# Antibody substitutions against Rhodobacterales DnaK

The target is the molecular chaperone DnaK from Rhodobacterales, possibly a single domain of it.

Target sequence: METKFAKYKKLIELQLENLTAEDALGQNAQKIVNLDQQSIGRLSRMDALQSQAMAHAQQRRRDTQKKLLKAALERLKDKEFGYCYDCGDQIDEARLLANPIVLKCMSCLI

Starting Fv, numbered sequentially along each chain: VH: QVQLVQSGAEVKKPGASVKVSCKASGYTFIRYKINWVRQAPGQGLEWIGWINLNKDLPKYNEKFKGRVTMTRDTSISTAYMELSRLRSDDTAVYYCATDDDTPGPRIDYWGQGTLVTVSS VL: DIQMTQSPSSLSASVGDRVTITCKASQNVYIYLAWFQQKPGKAPKALIYSADDLYSGVPSRFSGSGSGTDFTLTISSLQPEDFATYYCQQYNSTPRTFGQGTKLEIK

Modelled complex:
Amino acid sequence: METKFAKYKKLIELQLENLTAEDALGQNAQKIVNLDQQSIGRLSRMDALQSQAMAHAQQRRRDTQKKLLKAALERLKDKEFGYCYDCGDQIDEARLLANPIVLKCMSCLI
Amino acid sequence: QVQLVQSGAEVKKPGASVKVSCKASGYTFIRYKINWVRQAPGQGLEWIGWINLNKDLPKYNEKFKGRVTMTRDTSISTAYMELSRLRSDDTAVYYCATDDDTPGPRIDYWGQGTLVTVSS
Amino acid sequence: DIQMTQSPSSLSASVGDRVTITCKASQNVYIYLAWFQQKPGKAPKALIYSADDLYSGVPSRFSGSGSGTDFTLTISSLQPEDFATYYCQQYNSTPRTFGQGTKLEIK
Repeated sequence: METKFAKYKKLIELQLENLTAEDALGQNAQKIVNLDQQSIGRLSRMDALQSQAMAHAQQRRRDTQKKLLKAALERLKDKEFGYCYDCGDQIDEARLLANPIVLKCMSCLI
Repeated sequence: QVQLVQSGAEVKKPGASVKVSCKASGYTFIRYKINWVRQAPGQGLEWIGWINLNKDLPKYNEKFKGRVTMTRDTSISTAYMELSRLRSDDTAVYYCATDDDTPGPRIDYWGQGTLVTVSS
Repeated sequence: DIQMTQSPSSLSASVGDRVTITCKASQNVYIYLAWFQQKPGKAPKALIYSADDLYSGVPSRFSGSGSGTDFTLTISSLQPEDFATYYCQQYNSTPRTFGQGTKLEIK
């Protein structure tokens, strides 16, 4: 059976790999929108600009998520992972498996 | 839009107590912590503590333990900070500020500040 | 307590200059570092959270970088409204602590 350290490390690394793969797809979508902008009419240009804005917002979201996951991995190495920022209690494993970047237990959240 | 409005300036003598209020609007009050931060004249910022408004659970900077009490009244969306046994070096502007937990605990919106002057 | 040390304590610069302010933590604060701007007589205004994420409405000329113990705030092309005092603040652990501030003055 995997240790808790190995389990969480695998989870975080897989999420980072998935975000890296999504970056490549997002960059292709941004390039496609730019080409549409150069070759099409005014109304289609407005749709293309909206699609580009959405792609940039998704890139920013992914960048923030990657940063938080890298910090979680570093905390895991330092044996500081999984403790509530507000009360200091261990965060439930189910919550950490669902989202390894969480910093607060459920009782301190809602 | 998020807004924090604090009570007015206070003049106190050494040994007295002061209670500063911070009324919130524009968001769900208990969703965020309220931080209290002070700034002495010409000096930097000093964190006093926070209160988790949902749990009514304060966390104090050890420097102020025993002299500070943080409370809230959810019916009027107001947080309070009371500092007792005042000294002249407690003269400062006292700020309340929200603590937005997304994507992590951080201070973002500030009240206008409340000047507390402690003089003999 | 985690001590936060800013450099420089003050600096003079001209409109259009690129300005860099550093902040060093006495312990690892990972990415849990914020930057604030404060003008005389006003409350601080949040600029950056999580080391390099801009708050909504903050001009793109502001940027942050760093992780661990060493952090940087950069203003790429200084504007007249940017003359203020800047503070870093760690929120990794309690007590939350601020740097001593960097006063940015017009040259």

All structures and binding outcomes here were computed, and none was measured.

## Heavy-chain T102P

With T102P in CDR-H3, predicted binding was stronger than for the starting Fv, and this mutant became the reference. Threonine had made no steady contact, and proline only grazed target L103. Heavy-chain L57 gained packing on target C87, while heavy-chain W50 and P105 lost theirs on target Y85. Proline restricts the backbone, so it may have helped by shaping the loop.

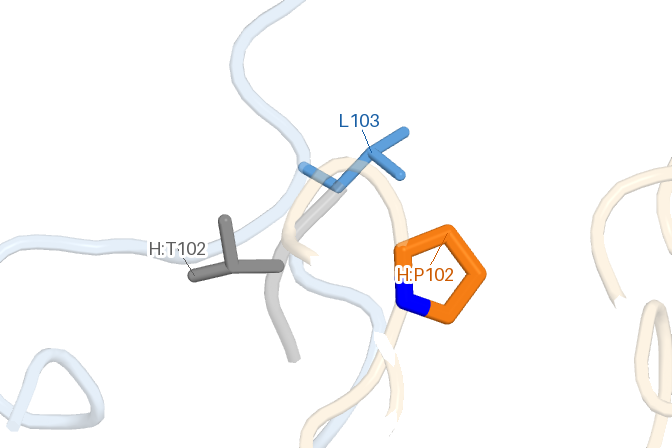
Heavy-chain T102P near target L103, with the old binder laid onto the new pose, the old side chain gray, the new one orange and target residues blue. Only one of the repeated predictions is pictured each time, with dashes for its possible hydrogen bonds; the description keeps to bonds found in a majority of the models.

## Heavy-chain P103I

Next door in CDR-H3, P103I gave a predicted gain and was carried forward. Proline had packed against target L68 and L103. Isoleucine kept both and reached target I101, while heavy-chain W50 returned to target Y85. A longer, branched side chain probably filled this hydrophobic patch better.

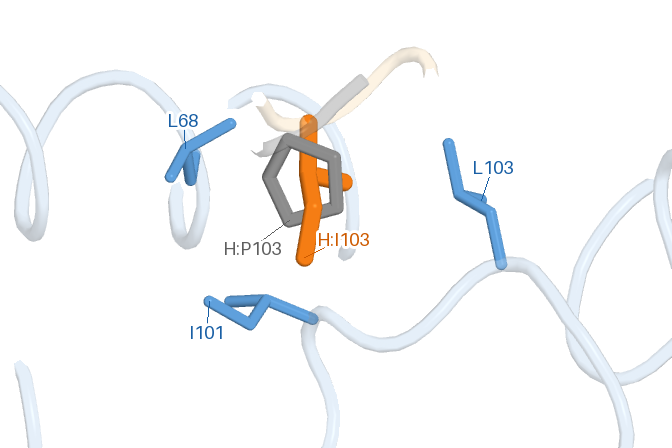
Heavy-chain P103I with target L68, I101 and L103.

## Light-chain D53F

The CDR-L2 mutant D53F was expected to be a much weaker binder than the reference and was dropped. Aspartate had formed a salt bridge with target K67. Phenylalanine lay against target T64 and K67, but this packing apparently could not replace the charge pair.

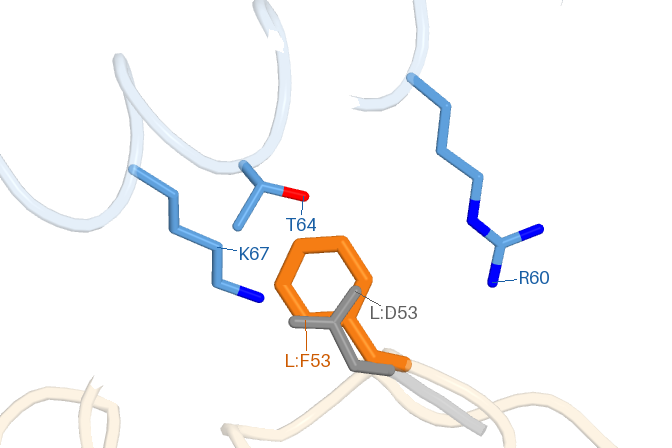
Light-chain D53F with target R60, T64 and K67.

## Heavy-chain P102E

P102E in CDR-H3 brought a large predicted loss, so proline stayed. In the reference, it packed on target Y85 and L103, whereas glutamate had no steady partner. Heavy-chain I103 also came off target L103, and heavy-chain N52 lost its hydrogen bond to target D86. Such scattered changes suggested that proline had been positioning its neighbors.

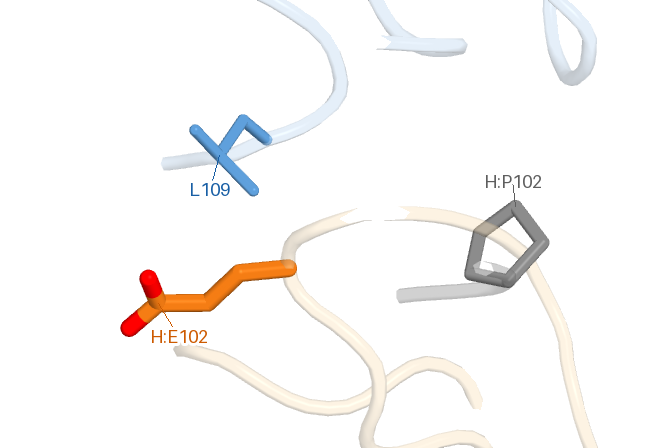
Heavy-chain P102E near target L109, with the old binder laid onto the new pose.

## Light-chain R96M

Predicted binding was weaker with R96M in CDR-L3, and it was not kept. Arginine had hydrogen-bonded to target Y85. Methionine has no side-chain donor and made no lasting contact. Heavy-chain P102 also lost its packing on target Y85 and L103, so the arginine may have supported CDR-H3 too.

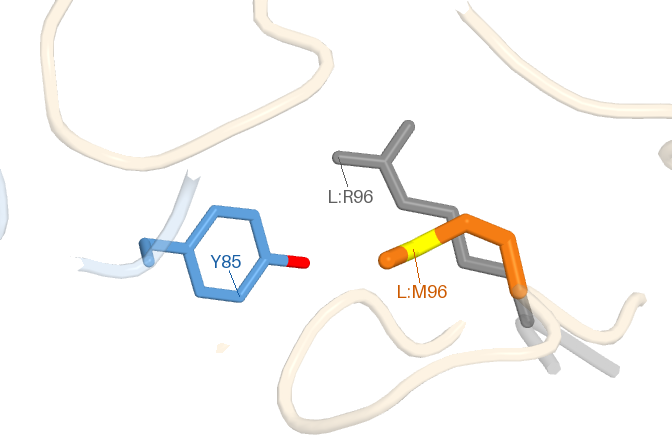
Light-chain R96M with target Y85.

## Heavy-chain N52K

N52K in CDR-H2 was set aside after a predicted loss. Asparagine had hydrogen-bonded to target D86. Lysine made a salt bridge there and bonded to the backbone of target C108, which looked attractive. However, it brought positive charge near target K104, and heavy-chain W50, K55 and L57 each lost a packing contact. Repulsion and crowding may have outweighed the new bonds.

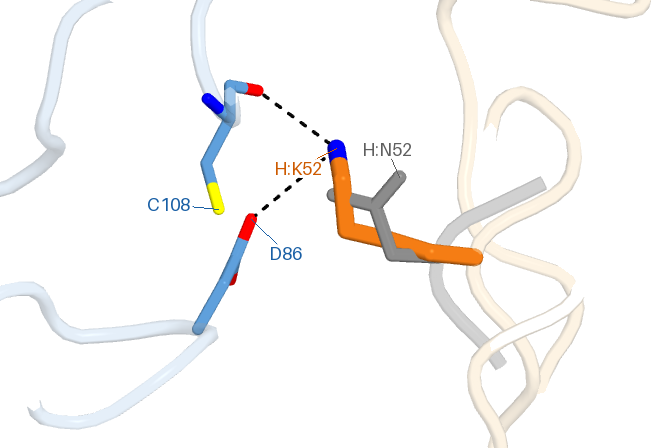
Heavy-chain N52K with target D86 and C108.

## Light-chain Y30I and Y32H

The CDR-L1 double mutant Y30I/Y32H was expected to be a weaker binder, and neither substitution was retained. Y30 had packed on target E74, R75 and D78 and hydrogen-bonded to D78. Isoleucine reached only target A71 and E74. At position 32, tyrosine had rested on target L103, while histidine merely brushed target R75 and L103. Both sites gave up contact, so the loss could not be assigned to either one.

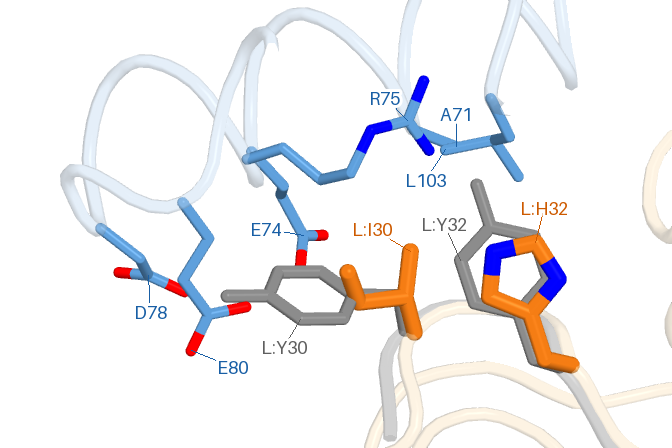
Light-chain Y30I and Y32H with target A71, E74, R75, D78, E80 and L103.

## Light-chain Y91R

Y91R in CDR-L3 left predicted binding about the same, and the reference stood. Tyrosine had made a backbone hydrogen bond with target Y85, which arginine only skimmed. Since the original contact ran through the backbone, the side chain may have mattered little.

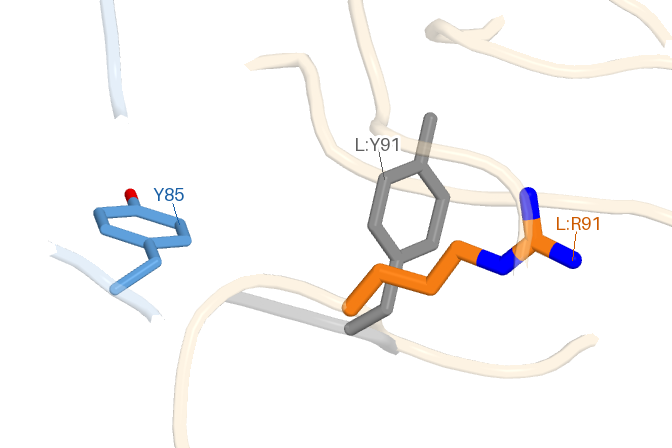
Light-chain Y91R with target Y85.

## Heavy-chain P102V

Predicted binding was much weaker with P102V in CDR-H3, so it was discarded. Valine lost proline's packing on target Y85 and L103, and heavy-chain I103 again left target L103. With threonine, glutamate and valine all trailing proline, the likely requirement was its ring and backbone geometry rather than hydrophobicity alone.

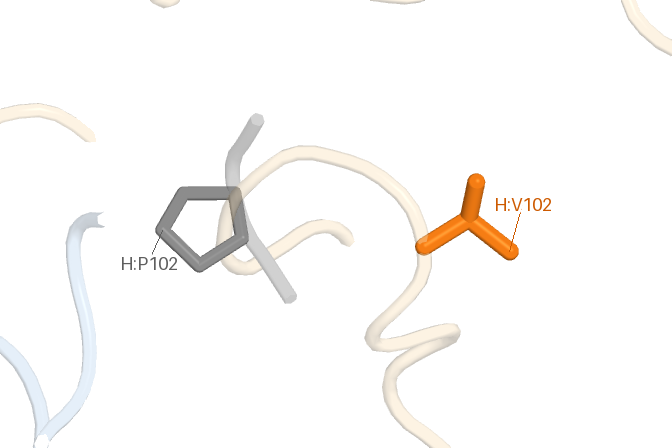
Heavy-chain P102V, with the old binder laid onto the new pose and no target residue close enough to draw.

## Heavy-chain L57N and light-chain D53L

Combining L57N in CDR-H2 with D53L in CDR-L2 produced a large predicted loss, and both were rejected. Leucine had packed on target C87, and aspartate had paired with target K67. The mutant could not be placed reliably on the target, so its contacts offered no explanation. The result was consistent with D53F, but the effect of L57N remained unknown.

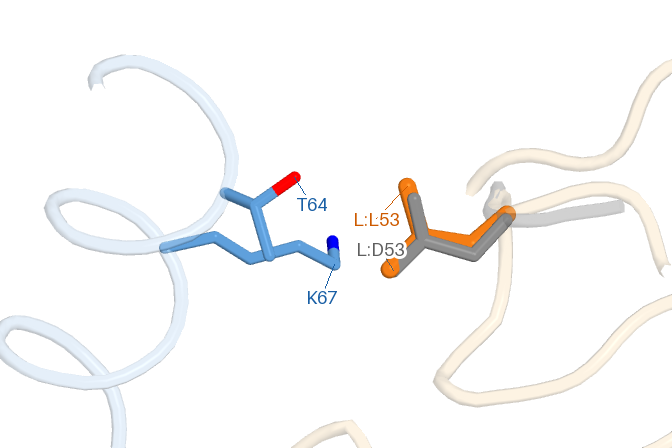
Light-chain D53L with target T64 and K67.

## Heavy-chain K33E and light-chain Y91R

K33E in CDR-H1 together with Y91R in CDR-L3 made little predicted difference, and the reference was unchanged. Lysine had formed a salt bridge with target D86. Glutamate paired with target K104 instead, but sat near the like charge of D86. Light-chain R91 kept the backbone bond to target Y85 this time. With opposite target charges so close together, either charge at position 33 probably met both attraction and repulsion.

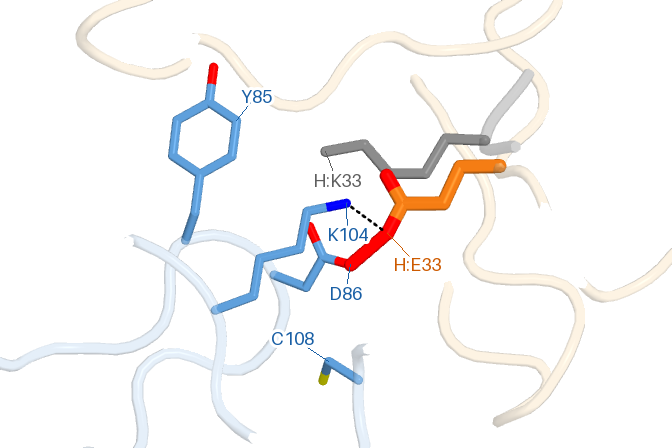
Heavy-chain K33E with target Y85, D86, K104 and C108.

## Heavy-chain K33N and light-chain Y30R

The mutant with K33N in CDR-H1 and Y30R in CDR-L1 was expected to be a stronger binder and became the reference. Asparagine replaced the salt bridge to target D86 with a hydrogen bond, placing no charge near target K104. Arginine kept tyrosine's packing on target E74 and R75 and formed salt bridges with target D78 and E80. Heavy-chain N52 also gained a bond to the backbone of target C108, and heavy-chain D101 settled against target L109. Both substitutions made chemical sense, but neither was tried alone.

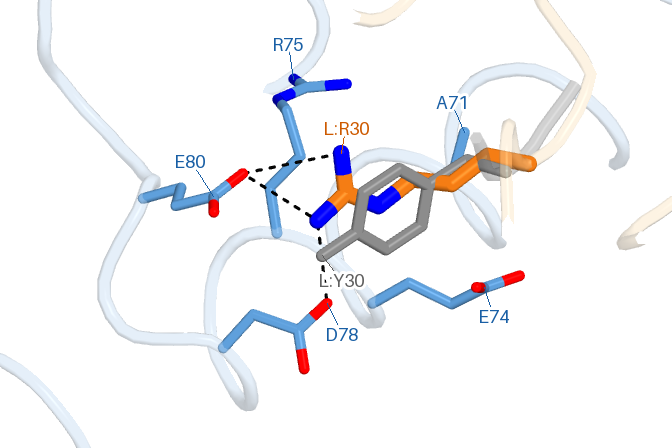
Light-chain Y30R with target A71, E74, R75, D78 and E80.

## Light-chain R30L

R30L in CDR-L1 gave a predicted loss against this new reference, so arginine remained. Leucine touched only target E74, giving up the packing on R75 and the salt bridges to D78 and E80. As with isoleucine earlier, an aliphatic side chain seemed poorly suited to this acidic patch.

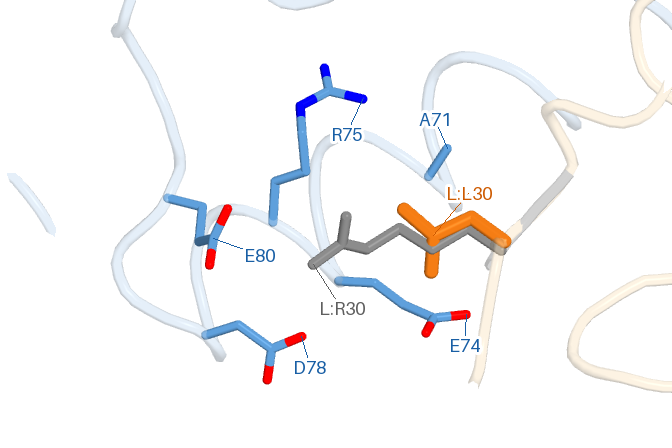
Light-chain R30L with target A71, E74, R75, D78 and E80.

## Heavy-chain D101S

With D101S in CDR-H3, predicted binding was weaker, and aspartate was retained. It had packed on target L109 in the reference, while serine found no steady contact. Heavy-chain I103 also lost target L68, hinting that the smaller residue changed how the loop sat.

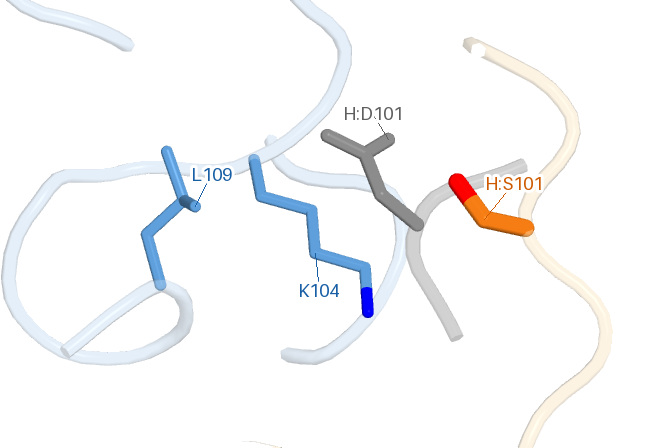
Heavy-chain D101S with target K104 and L109.

## Heavy-chain K55R and light-chain R96P

Pairing K55R in CDR-H2 with R96P in CDR-L3 led to a large predicted loss, and neither was adopted. Arginine at 55 kept lysine's packing on target S107 and C108 but lost the hydrogen bond to S107. Proline at 96 could not hydrogen-bond to target Y85 and scarcely reached it. Heavy-chain P102 and I103 also lost packing. This mutant alone could not separate the two effects.

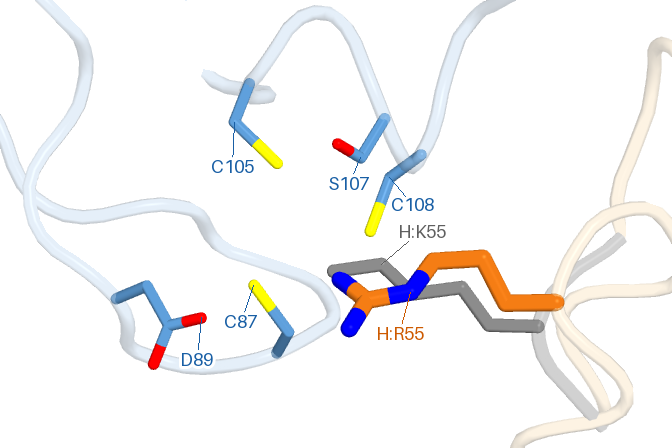
Heavy-chain K55R with target C87, D89, C105, S107 and C108.

## Heavy-chain R31S

Predicted binding was essentially unchanged by R31S in CDR-H1, which was not taken forward. Arginine had just grazed target L109, and serine did the same with target I110. The position appeared to be peripheral.

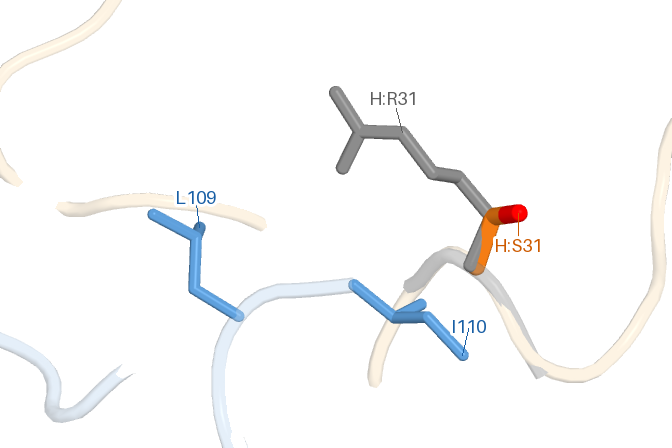
Heavy-chain R31S with target L109 and I110.

## Light-chain R96P

On its own, R96P in CDR-L3 was expected to be a much weaker binder and was dropped. The hydrogen bond to target Y85 disappeared, and heavy-chain P102 moved from target Y85 and L103 to L109. A new salt bridge between heavy-chain D99 and target K104 did not compensate. Methionine had removed the same bond, and proline may have added backbone strain. This substitution was enough to account for a large loss in the double mutant.

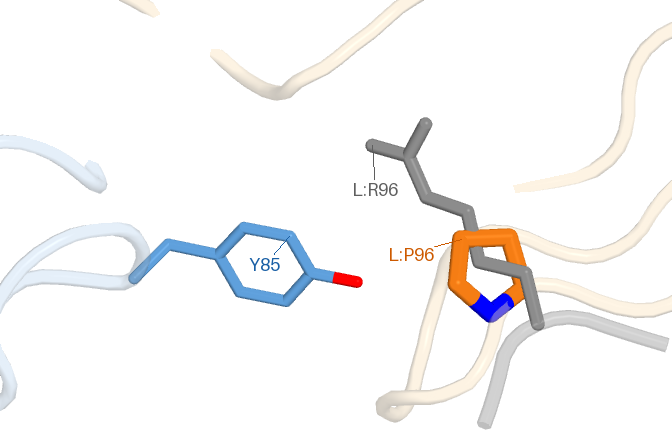
Light-chain R96P with target Y85.

## Heavy-chain K55R

K55R alone in CDR-H2 gave a predicted loss, though a smaller one than R96P, and lysine stayed. Charge and packing on target S107 and C108 were preserved, but the hydrogen bond to S107 was again missing. The bulkier guanidinium group probably could not match the geometry of lysine's amine.

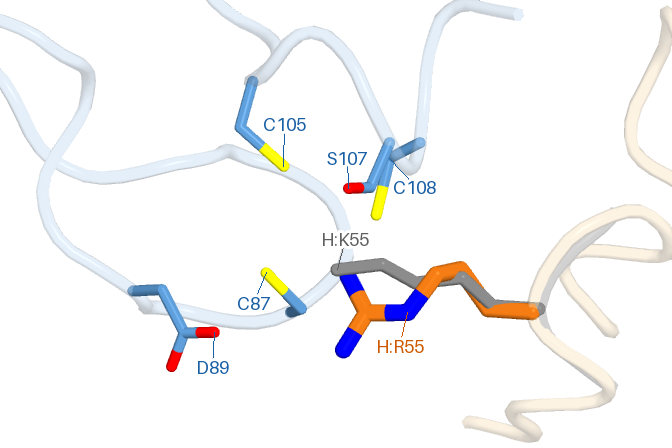
Heavy-chain K55R with target C87, D89, C105, S107 and C108.

## The best design

The best design carried heavy-chain K33N, T102P and P103I with light-chain Y30R. Its predicted binding was much stronger than that of the starting Fv, and its interface was modelled with confidence.

Final sequence: VH: QVQLVQSGAEVKKPGASVKVSCKASGYTFIRYNINWVRQAPGQGLEWIGWINLNKDLPKYNEKFKGRVTMTRDTSISTAYMELSRLRSDDTAVYYCATDDDPIGPRIDYWGQGTLVTVSS VL: DIQMTQSPSSLSASVGDRVTITCKASQNVRIYLAWFQQKPGKAPKALIYSADDLYSGVPSRFSGSGSGTDFTLTISSLQPEDFATYYCQQYNSTPRTFGQGTKLEIK

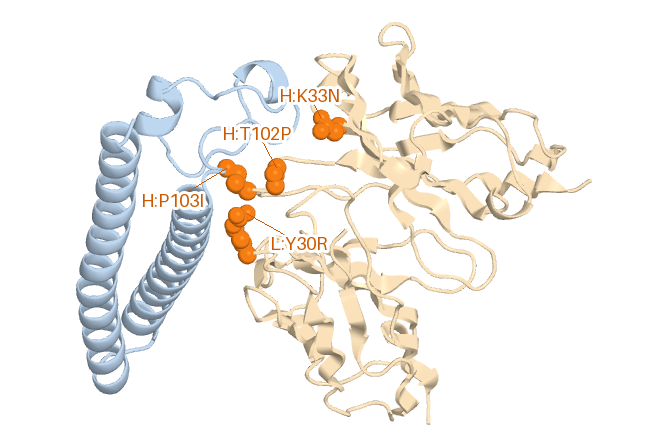
The whole final complex, with the target pale blue, the binder pale orange and side chains that differ from the start as orange spheres.

## What the predictions favored

On target Y85 and the hydrophobic patch of L68, I101 and L103, the predictions favored proline at heavy-chain 102 and isoleucine at 103. Aspartate was preferred over serine at heavy-chain 101, and light-chain R96 supplied an apparently important hydrogen bond to target Y85.

Distinct charged sites favored complementary partners: light-chain D53 for target K67, and light-chain R30 for target D78 and E80. Where target D86 lay beside K104, a neutral hydrogen bonder was preferred at heavy-chain 52 and plausibly at 33. Target S107 was better served by lysine than arginine at heavy-chain 55. Heavy-chain 31 and light-chain 91 tolerated the substitutions tried.

The predictions argued against replacing heavy-chain P102, putting lysine at heavy-chain 52, or trading the polar contacts at light-chain 30, 53 and 96 for nonpolar side chains.